Side-chain swaps in a minibinder against a Spirosoma response regulator

The binder covers a mostly helical surface of a response regulator transcription factor from Spirosoma, where hydrophobic side chains lie among charged and polar ones. The target sequence may represent one domain of that protein. All structures here are computed, and every reported effect rests on a prediction of the interface, with nothing measured.

Target sequence: MATQILLIEDDVQMRENVAELLTLQGFQVETATNGREGISQALVHSPDLILCDIMMPEVSGYQVLEVVRSNRLISKVPFIFLTAKSDPTDLRRGMELGADDYLTKPFTLQNLLNTIESQLK

Starting binder, 69 residues: PPLTPEERAEARAERRRAMDRALDKIIDLAKARFGEGPDGRYVPRPPDGTLREEIRAFADLARADRELR

Computed backbone of the complex, before any changes:
Amino acid sequence: MATQILLIEDDVQMRENVAELLTLQGFQVETATNGREGISQALVHSPDLILCDIMMPEVSGYQVLEVVRSNRLISKVPFIFLTAKSDPTDLRRGMELGADDYLTKPFTLQNLLNTIESQLK
Amino acid sequence: PPLTPEERAEARAERRRAMDRALDKIIDLAKARFGEGPDGRYVPRPPDGTLREEIRAFADLARADRELR
């Protein structure tokens, strides 16, 4: 079975581009367009890894992380934040709250794959 | 007797509404757990058993919804 990745990203171009790149690399990718949908998909599908934007309207990546870490079945699923460099202090705080890694936008395919593979070990 | 197609559709709709309500509660609880600290920055609050209960309720509803497809 292919590794199942949940991508939570509200920007259409970023979401479609990353999902396409990961699919071409052999991952099974589910997408969510916002944090609410992301929470629902995570609880329903129990992905092997989550990529989640931090800054989203209404339901932030921090709140998605809180819910994932509170579900006993998926509390240890690798959770990687996607972030812009403009908020490094808030990102460091998110890592202290339980995220496994982060990936700064813009990123290369190599950076994306390296980050994912380091967490799937 | 087995449910009619109309009865299955209504049961699914009722379950979907229950899932939406549970998701609303999950989100509200997740937001409440991030409180403002004394220096004005947000800090996490200790785990709350109520959040875990609502997550379990959602997961049970979602499982039942998939089985009745």
């Amino acid at each position: 079975m292919a590794t199942q990745i949940l991508l939570i990203e509200d920007d259409v171009q970023m979401r479609e581009n990353v999902a396409e790149l990961l699919t071409l690399q052999g991952f099974q990718v589910e997408t969510a367009t916002n944090g609410r949908e992301g929470i629902s998909q995570a609880l329903v599908h129990s992905p092997d890894l989550i990529l989640c934007d931090i800054m989203m309207p209404e339901v932030s990546g921090y709140q998605v992380l809180e819910v994932v870490r509170s579900n006993r079945l998926i509390s240890k699923v690798p959770f990687i934040f996607l972030t812009a460099k403009s908020d490094p202090t808030d990102l460091r705080r998110g890592m202290e709250l339980g995220a496994d890694d982060y990936l700064t936008k813009p990123f290369t395919l190599q950076n994306l794959l390296n980050t994912i593979e380091s967490q799937l070990k | 007797p087995p449910l009619t197609p109309e009865e299955r559709a209504e049961a699914r709709a009722e379950r979907r509404r229950a899932m939406d309500r549970a998701l609303d509660k999950i989100i509200d609880l997740a937001k409440a757990r991030f409180g403002e600290g004394p220096d004005g920055r947000y800090v996490p609050r200790p785990p709350d058993g109520t959040l875990r209960e609502e997550i379990r309720a959602f997961a049970d509803l979602a499982r039942a919804d998939r089985e009745l497809r």

Two binder helices form the starting interface. On the first, D20 and D24 make salt bridges with target R36, while L23, I26 and I27 together cover target R36, I39, V59 and V67. Binder A30 and R33 meet target E66, K31 reaches target E58 and Q63, and F34 rests against target Y62, E66 and L97. On the second helix, L51, R52 and I55 gather around target S70, and F58 lies across target S40, L43 and V44. Swaps are made in the binder, and each mutant is compared with the parent, the best design up to that point.

Modeling suggests that, with G37N, R41E and Y42E together, the binder retains its affinity for the target. All three positions lie in the loop between the helices, and none has a steady target contact before or after. The loop appears to tolerate the added negative charge, but the parent is kept.

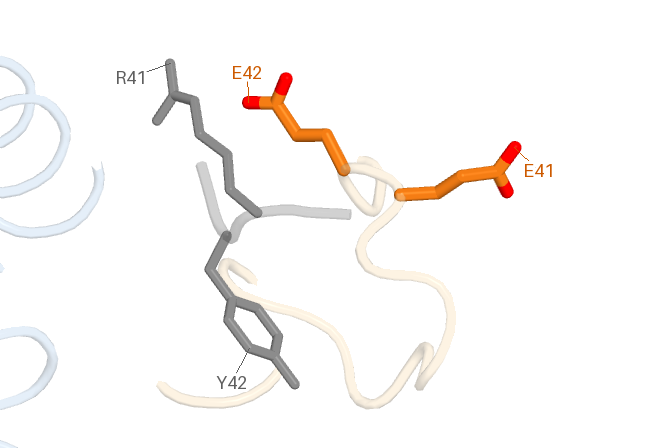
Binder swaps Y42E and R41E, with the old binder laid onto the new pose and no target residue near enough to draw; in all close-ups old side chains are gray, new ones orange and target residues blue. Dashes in these pictures mark polar contacts in a single prediction; the text counts only contacts that most of the models share.

If R41E goes ahead alone, the parent is predicted to be matched as a binder. Target R92 and R93 are in the vicinity, so a glutamate might seem attractive, but like the arginine it forms no lasting contact. The swap is not retained.

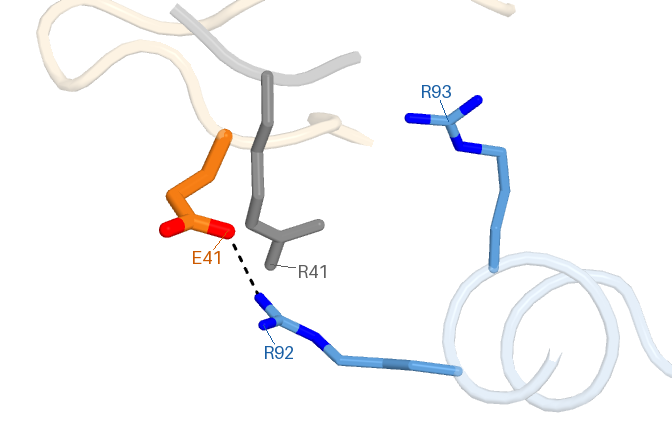
Binder swap R41E with target R92 and R93.

If F34S, R52E and I55R are engineered into the binder, the target is expected to find it a far looser partner. The model cannot place this mutant reliably, so only the old contacts are informative. Serine removes the ring that covers target Y62, E66 and L97, and arginine puts a charge where isoleucine fits among target L43, V67, S70 and N71. Either could outweigh any benefit from reversing the charge near target R72 with R52E. Their shares cannot be separated, and all three are dropped.

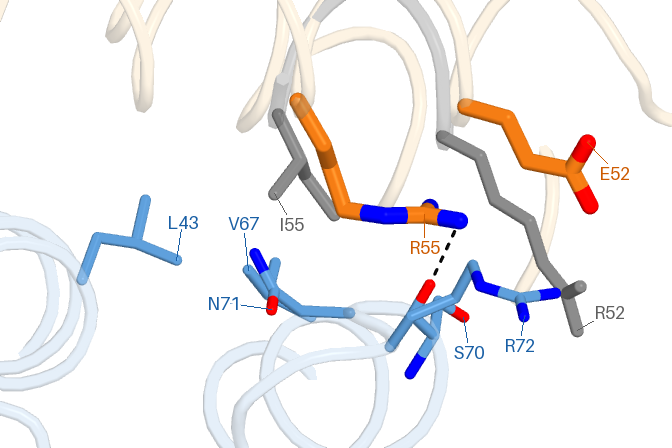
Binder swaps I55R and R52E with target L43, V67, S70, N71 and R72.

With R52K, modeling indicates that the binder keeps about the same affinity. Lysine leans on target S70 as arginine does, and the close approach of like charges at target R72 disappears. That repulsion seems to cost little, and the parent stands.

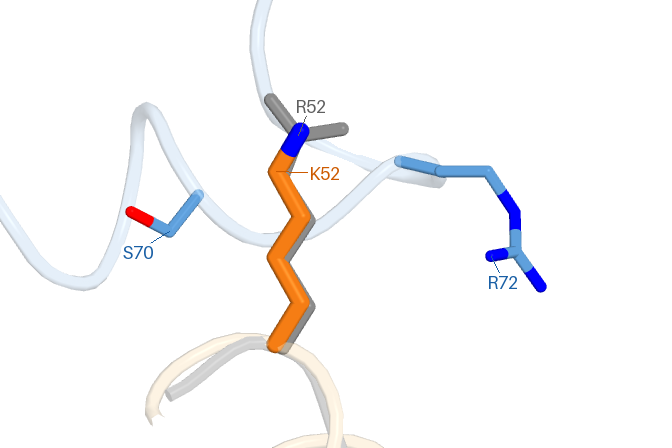
Binder swap R52K with target S70 and R72.

Should A30H go ahead, the parent is predicted to remain the better binder by a wide margin. The alanine sits on the first helix directly against target E66, and the histidine mutant has no dependable modeled placement. A plausible reading is that the helix lies too close to the target here to admit a ring. Alanine stays.

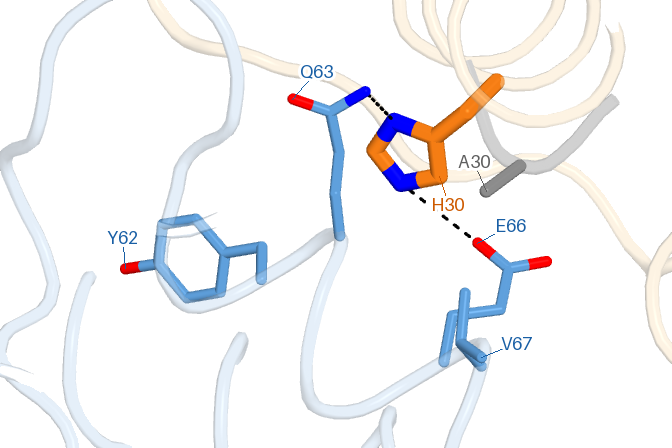
Binder swap A30H with target Y62, Q63, E66 and V67.

With A59T built in, the target is expected to find the binder a tighter partner. Alanine at this second-helix position has no steady contact, whereas threonine just grazes target L43 and N71. Its methyl and hydroxyl groups may suit that mixed nonpolar and polar edge, although such light contact is a thin explanation. This mutant becomes the parent.

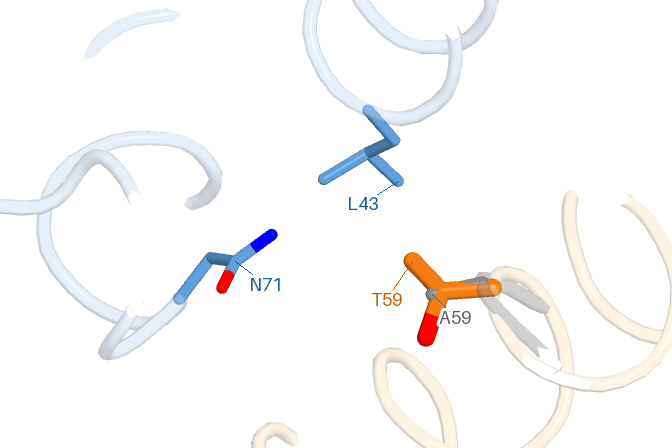
Binder swap A59T with target L43 and N71.

Modeling suggests that R69Q leaves affinity about where it is. Neither side chain engages the target from this position at the binder's C-terminus. Elsewhere, a contact that binder Y42 makes with target L97 in the current parent is lost, with no evident cost. The swap is set aside.

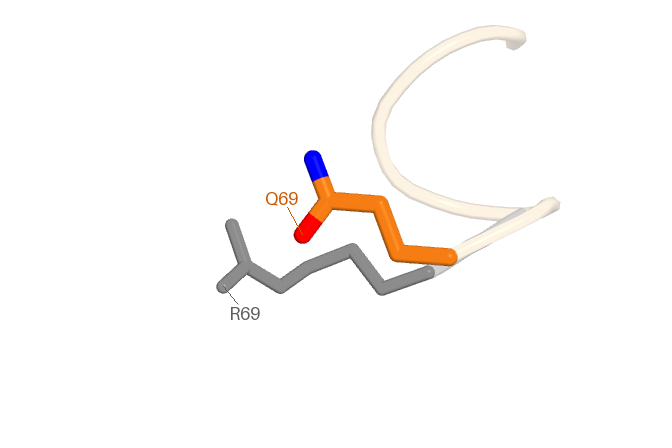
Binder swap R69Q, with no target residue near enough to draw.

If F58N is adopted, the parent is predicted to be the better binder. Phenylalanine spans target S40, L43 and V44, while the smaller, polar asparagine holds none of them. Binder Y42 again leaves target L97. The uncovering of a largely hydrophobic patch is the likely cause of the decline, and F58 is kept.

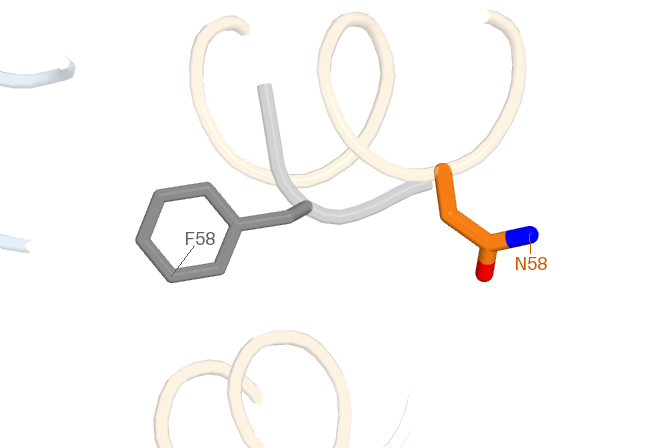
Binder swap F58N, with the old binder laid onto the new pose and no target residue near enough to draw.

If F58L is introduced instead, the target is expected to find the binder a much looser partner. Leucine reaches only target L43. Binder T59 and A62 settle against target L43 and V44, respectively, while binder A30 loses a contact with target Q63, which hints at a shifted fit. Both replacements suggest that the patch prefers the broad aromatic ring, though the contacts do not explain why leucine fares worse than asparagine. The parent is unchanged.

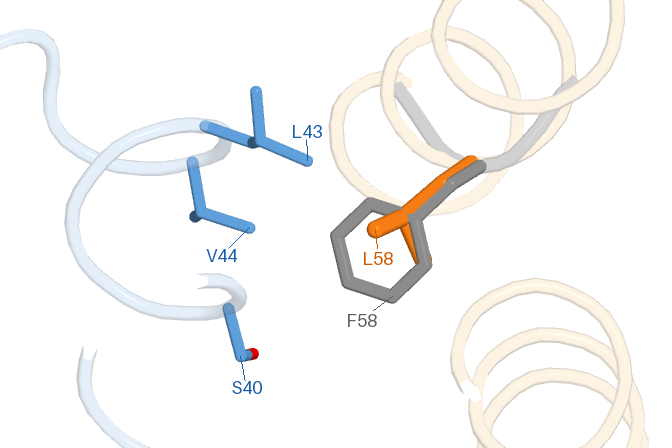
Binder swap F58L with target S40, L43 and V44.

Modeling suggests that, upon R21E, F34L and Y42E, the binder gains affinity. In the parent, F34 at the end of the first helix touches target E66 and L97; leucine there touches target Y62, Q63 and L97. Binder Y42 gives up its contacts with target R93 and L97 on becoming glutamate, A30 loses its contact with target Q63, and position 21 stays clear of the target. A branched side chain may nest better at position 34, but no mutant isolates that swap, so the gain belongs to the set. All three are carried forward.

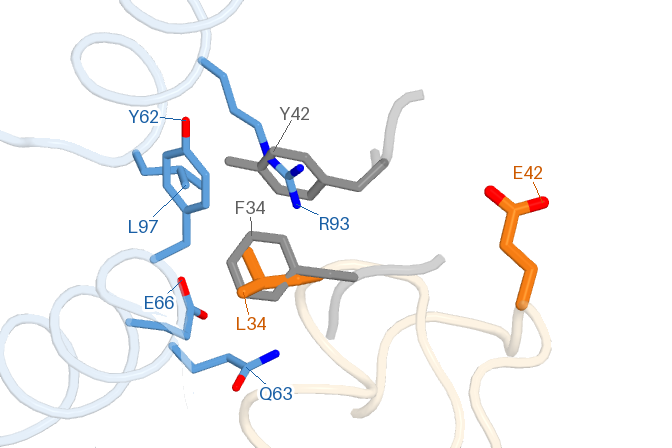
Binder swaps F34L and Y42E with target Y62, Q63, E66, R93 and L97.

If R45P goes ahead, the new parent is predicted to be matched. The loop arginine only brushes target E66, and proline makes no steady contact. So marginal an encounter apparently adds little, even between opposite charges. The swap is not taken up.

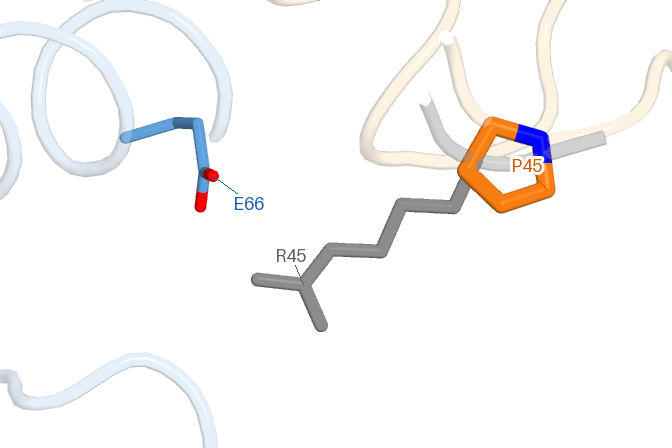
Binder swap R45P with target E66.

With L29I engineered in, the target is expected to find the binder a looser partner. Neither residue steadily touches the target, so the contacts offer no explanation. Isoleucine branches close to the backbone and generally suits helices less well than leucine, which could disturb the first helix next to binder A30. Leucine is kept.

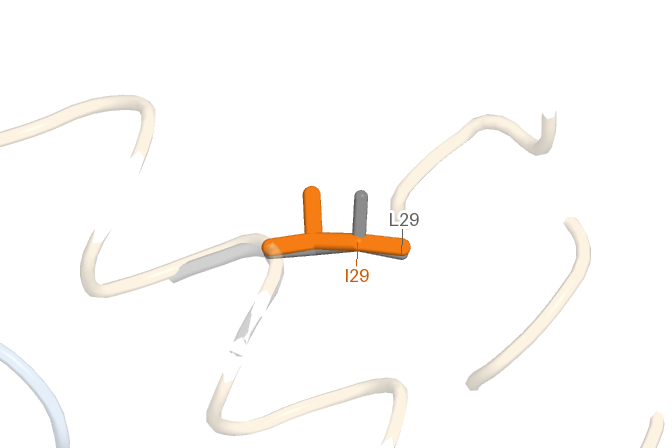
Binder swap L29I, with no target residue near enough to draw.

Upon R15Y, modeling indicates that the binder gains affinity. This position lies earlier in the first helix, and neither arginine nor tyrosine has a steady target contact. An effect on the binder's own fold or charge is possible, but the interface does not account for the result. The mutant becomes the parent.

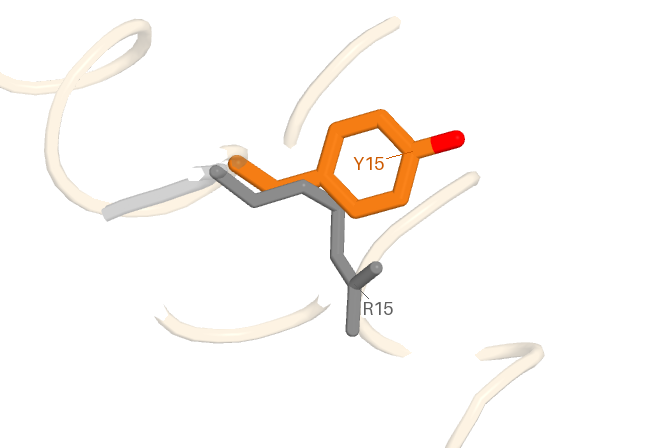
Binder swap R15Y, with no target residue near enough to draw.

If K31V, L51A and F58M go ahead together, the parent is predicted to be by far the better binder. No trustworthy complex emerges for the mutant. In the parent, K31 hydrogen-bonds to the backbone of target E58 and lies along target Q63, L51 touches target S70, and F58 covers target S40, L43 and V44. Loss of the ring fits the earlier results at position 58, but the other swaps may contribute. None is retained.

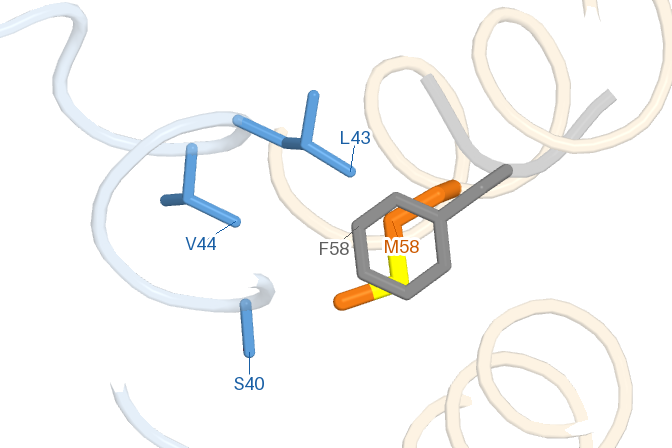
Binder swap F58M with target S40, L43 and V44.

If D20N, L23V and I27F are built into the first helix, the target is expected to find the binder a far looser partner. Asparagine keeps the backbone hydrogen bond with target R36 but loses the salt bridge, and the shorter valine still touches R36 but no longer reaches target I39. Phenylalanine adds contacts with target G35 and I39 and a backbone hydrogen bond with target Q63. Hydrogen bonds from binder K31 to target E58 and from binder E36 to target Q63 disappear. The new contacts evidently do not compensate, perhaps because the charge pairing and fit around target R36 matter more. The set is dropped.

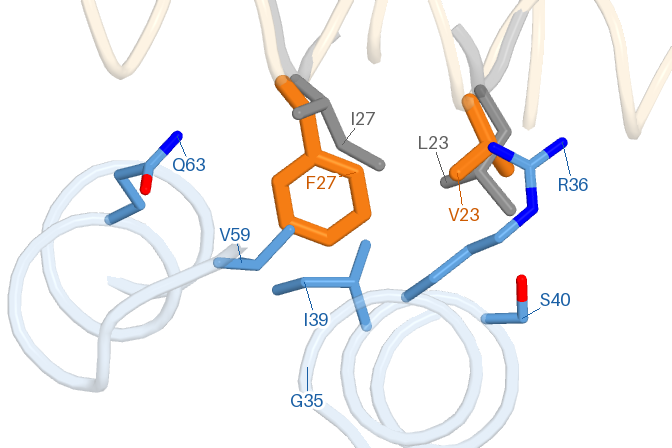
Binder swaps I27F and L23V with target G35, R36, I39, S40, V59 and Q63.

Modeling suggests that, with K31A, the binder retains its affinity. Alanine still touches target Q63 but cannot bond to the backbone of target E58. Binder E36 loses its hydrogen bond to target Q63, while binder I27 gains one through the backbone. The same two bonds vanish in the preceding mutant, so their loss alone is unlikely to explain its decline. The parent stands.

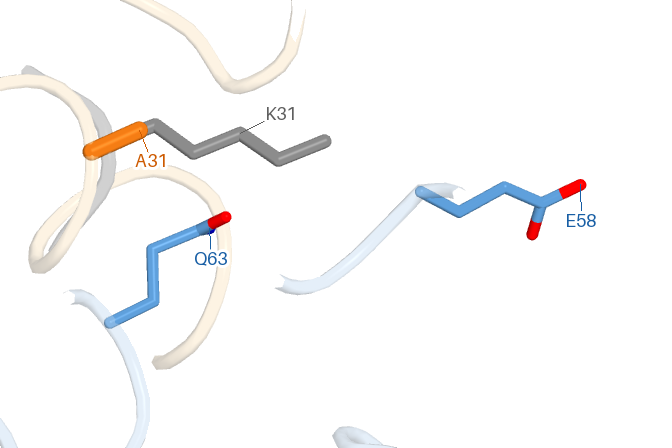
Binder swap K31A with target E58 and Q63.

If R66A goes ahead, the parent is predicted to be equaled as a binder. Neither residue holds a target contact from this spot late in the second helix, consistent with a charge that plays little part in recognition. The swap is not kept.

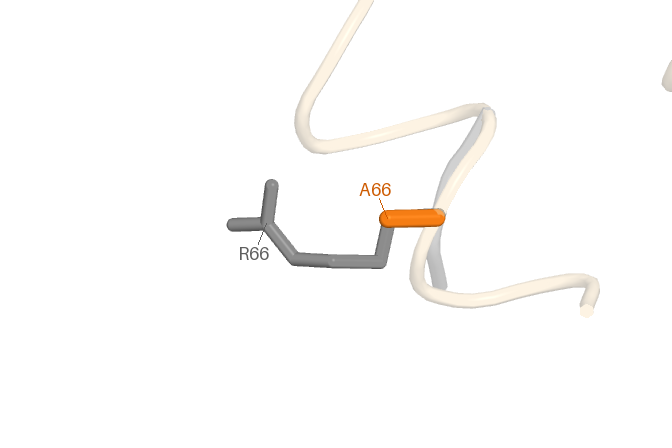
Binder swap R66A, with no target residue near enough to draw.

The best design overall carries R15Y, R21E, F34L, Y42E and A59T. It is predicted to bind far better than the starting design, and its interface is modeled with confidence. The starting contacts largely persist, with binder L34 against target Y62, Q63, E66 and L97. Binder E36 also makes a hydrogen bond with target Q63 and a salt bridge with target R93.

Final binder: PPLTPEERAEARAEYRRAMDEALDKIIDLAKARLGEGPDGREVPRPPDGTLREEIRAFTDLARADRELR

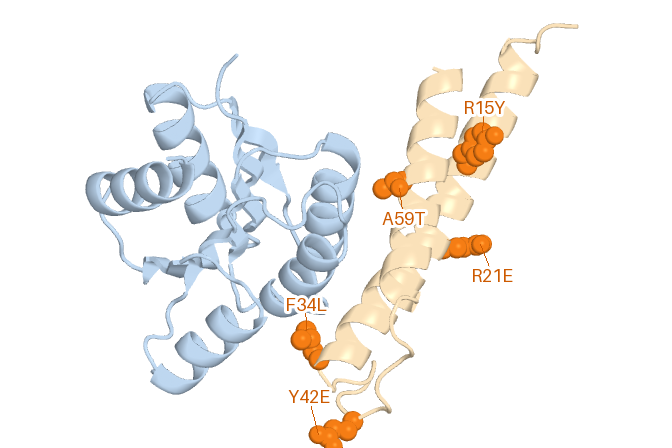
The whole final complex, with the target pale blue, the binder pale orange and side chains that differ from the start shown as orange spheres.

For this target, the predictions favor a binder with an aromatic ring at position 58 over target S40, L43 and V44, and a small residue at position 30 against target E66. They also favor keeping the acidic D20 and D24 beside target R36, the aliphatic L23 and I27 next to them, and hydrophobic side chains at positions 34 and 55, although D24 is never varied and the others change only in groups. Threonine at 59, tyrosine at 15 and leucine at 29 are preferred for reasons the contacts explain weakly or not at all. Binder positions 31, 41, 45, 52, 66 and 69 each tolerate the single swap tried. The changes to avoid are bulk at position 30, loss of the ring at 58, and combinations that make the hydrophobic contacts polar or rework the side chains around target R36.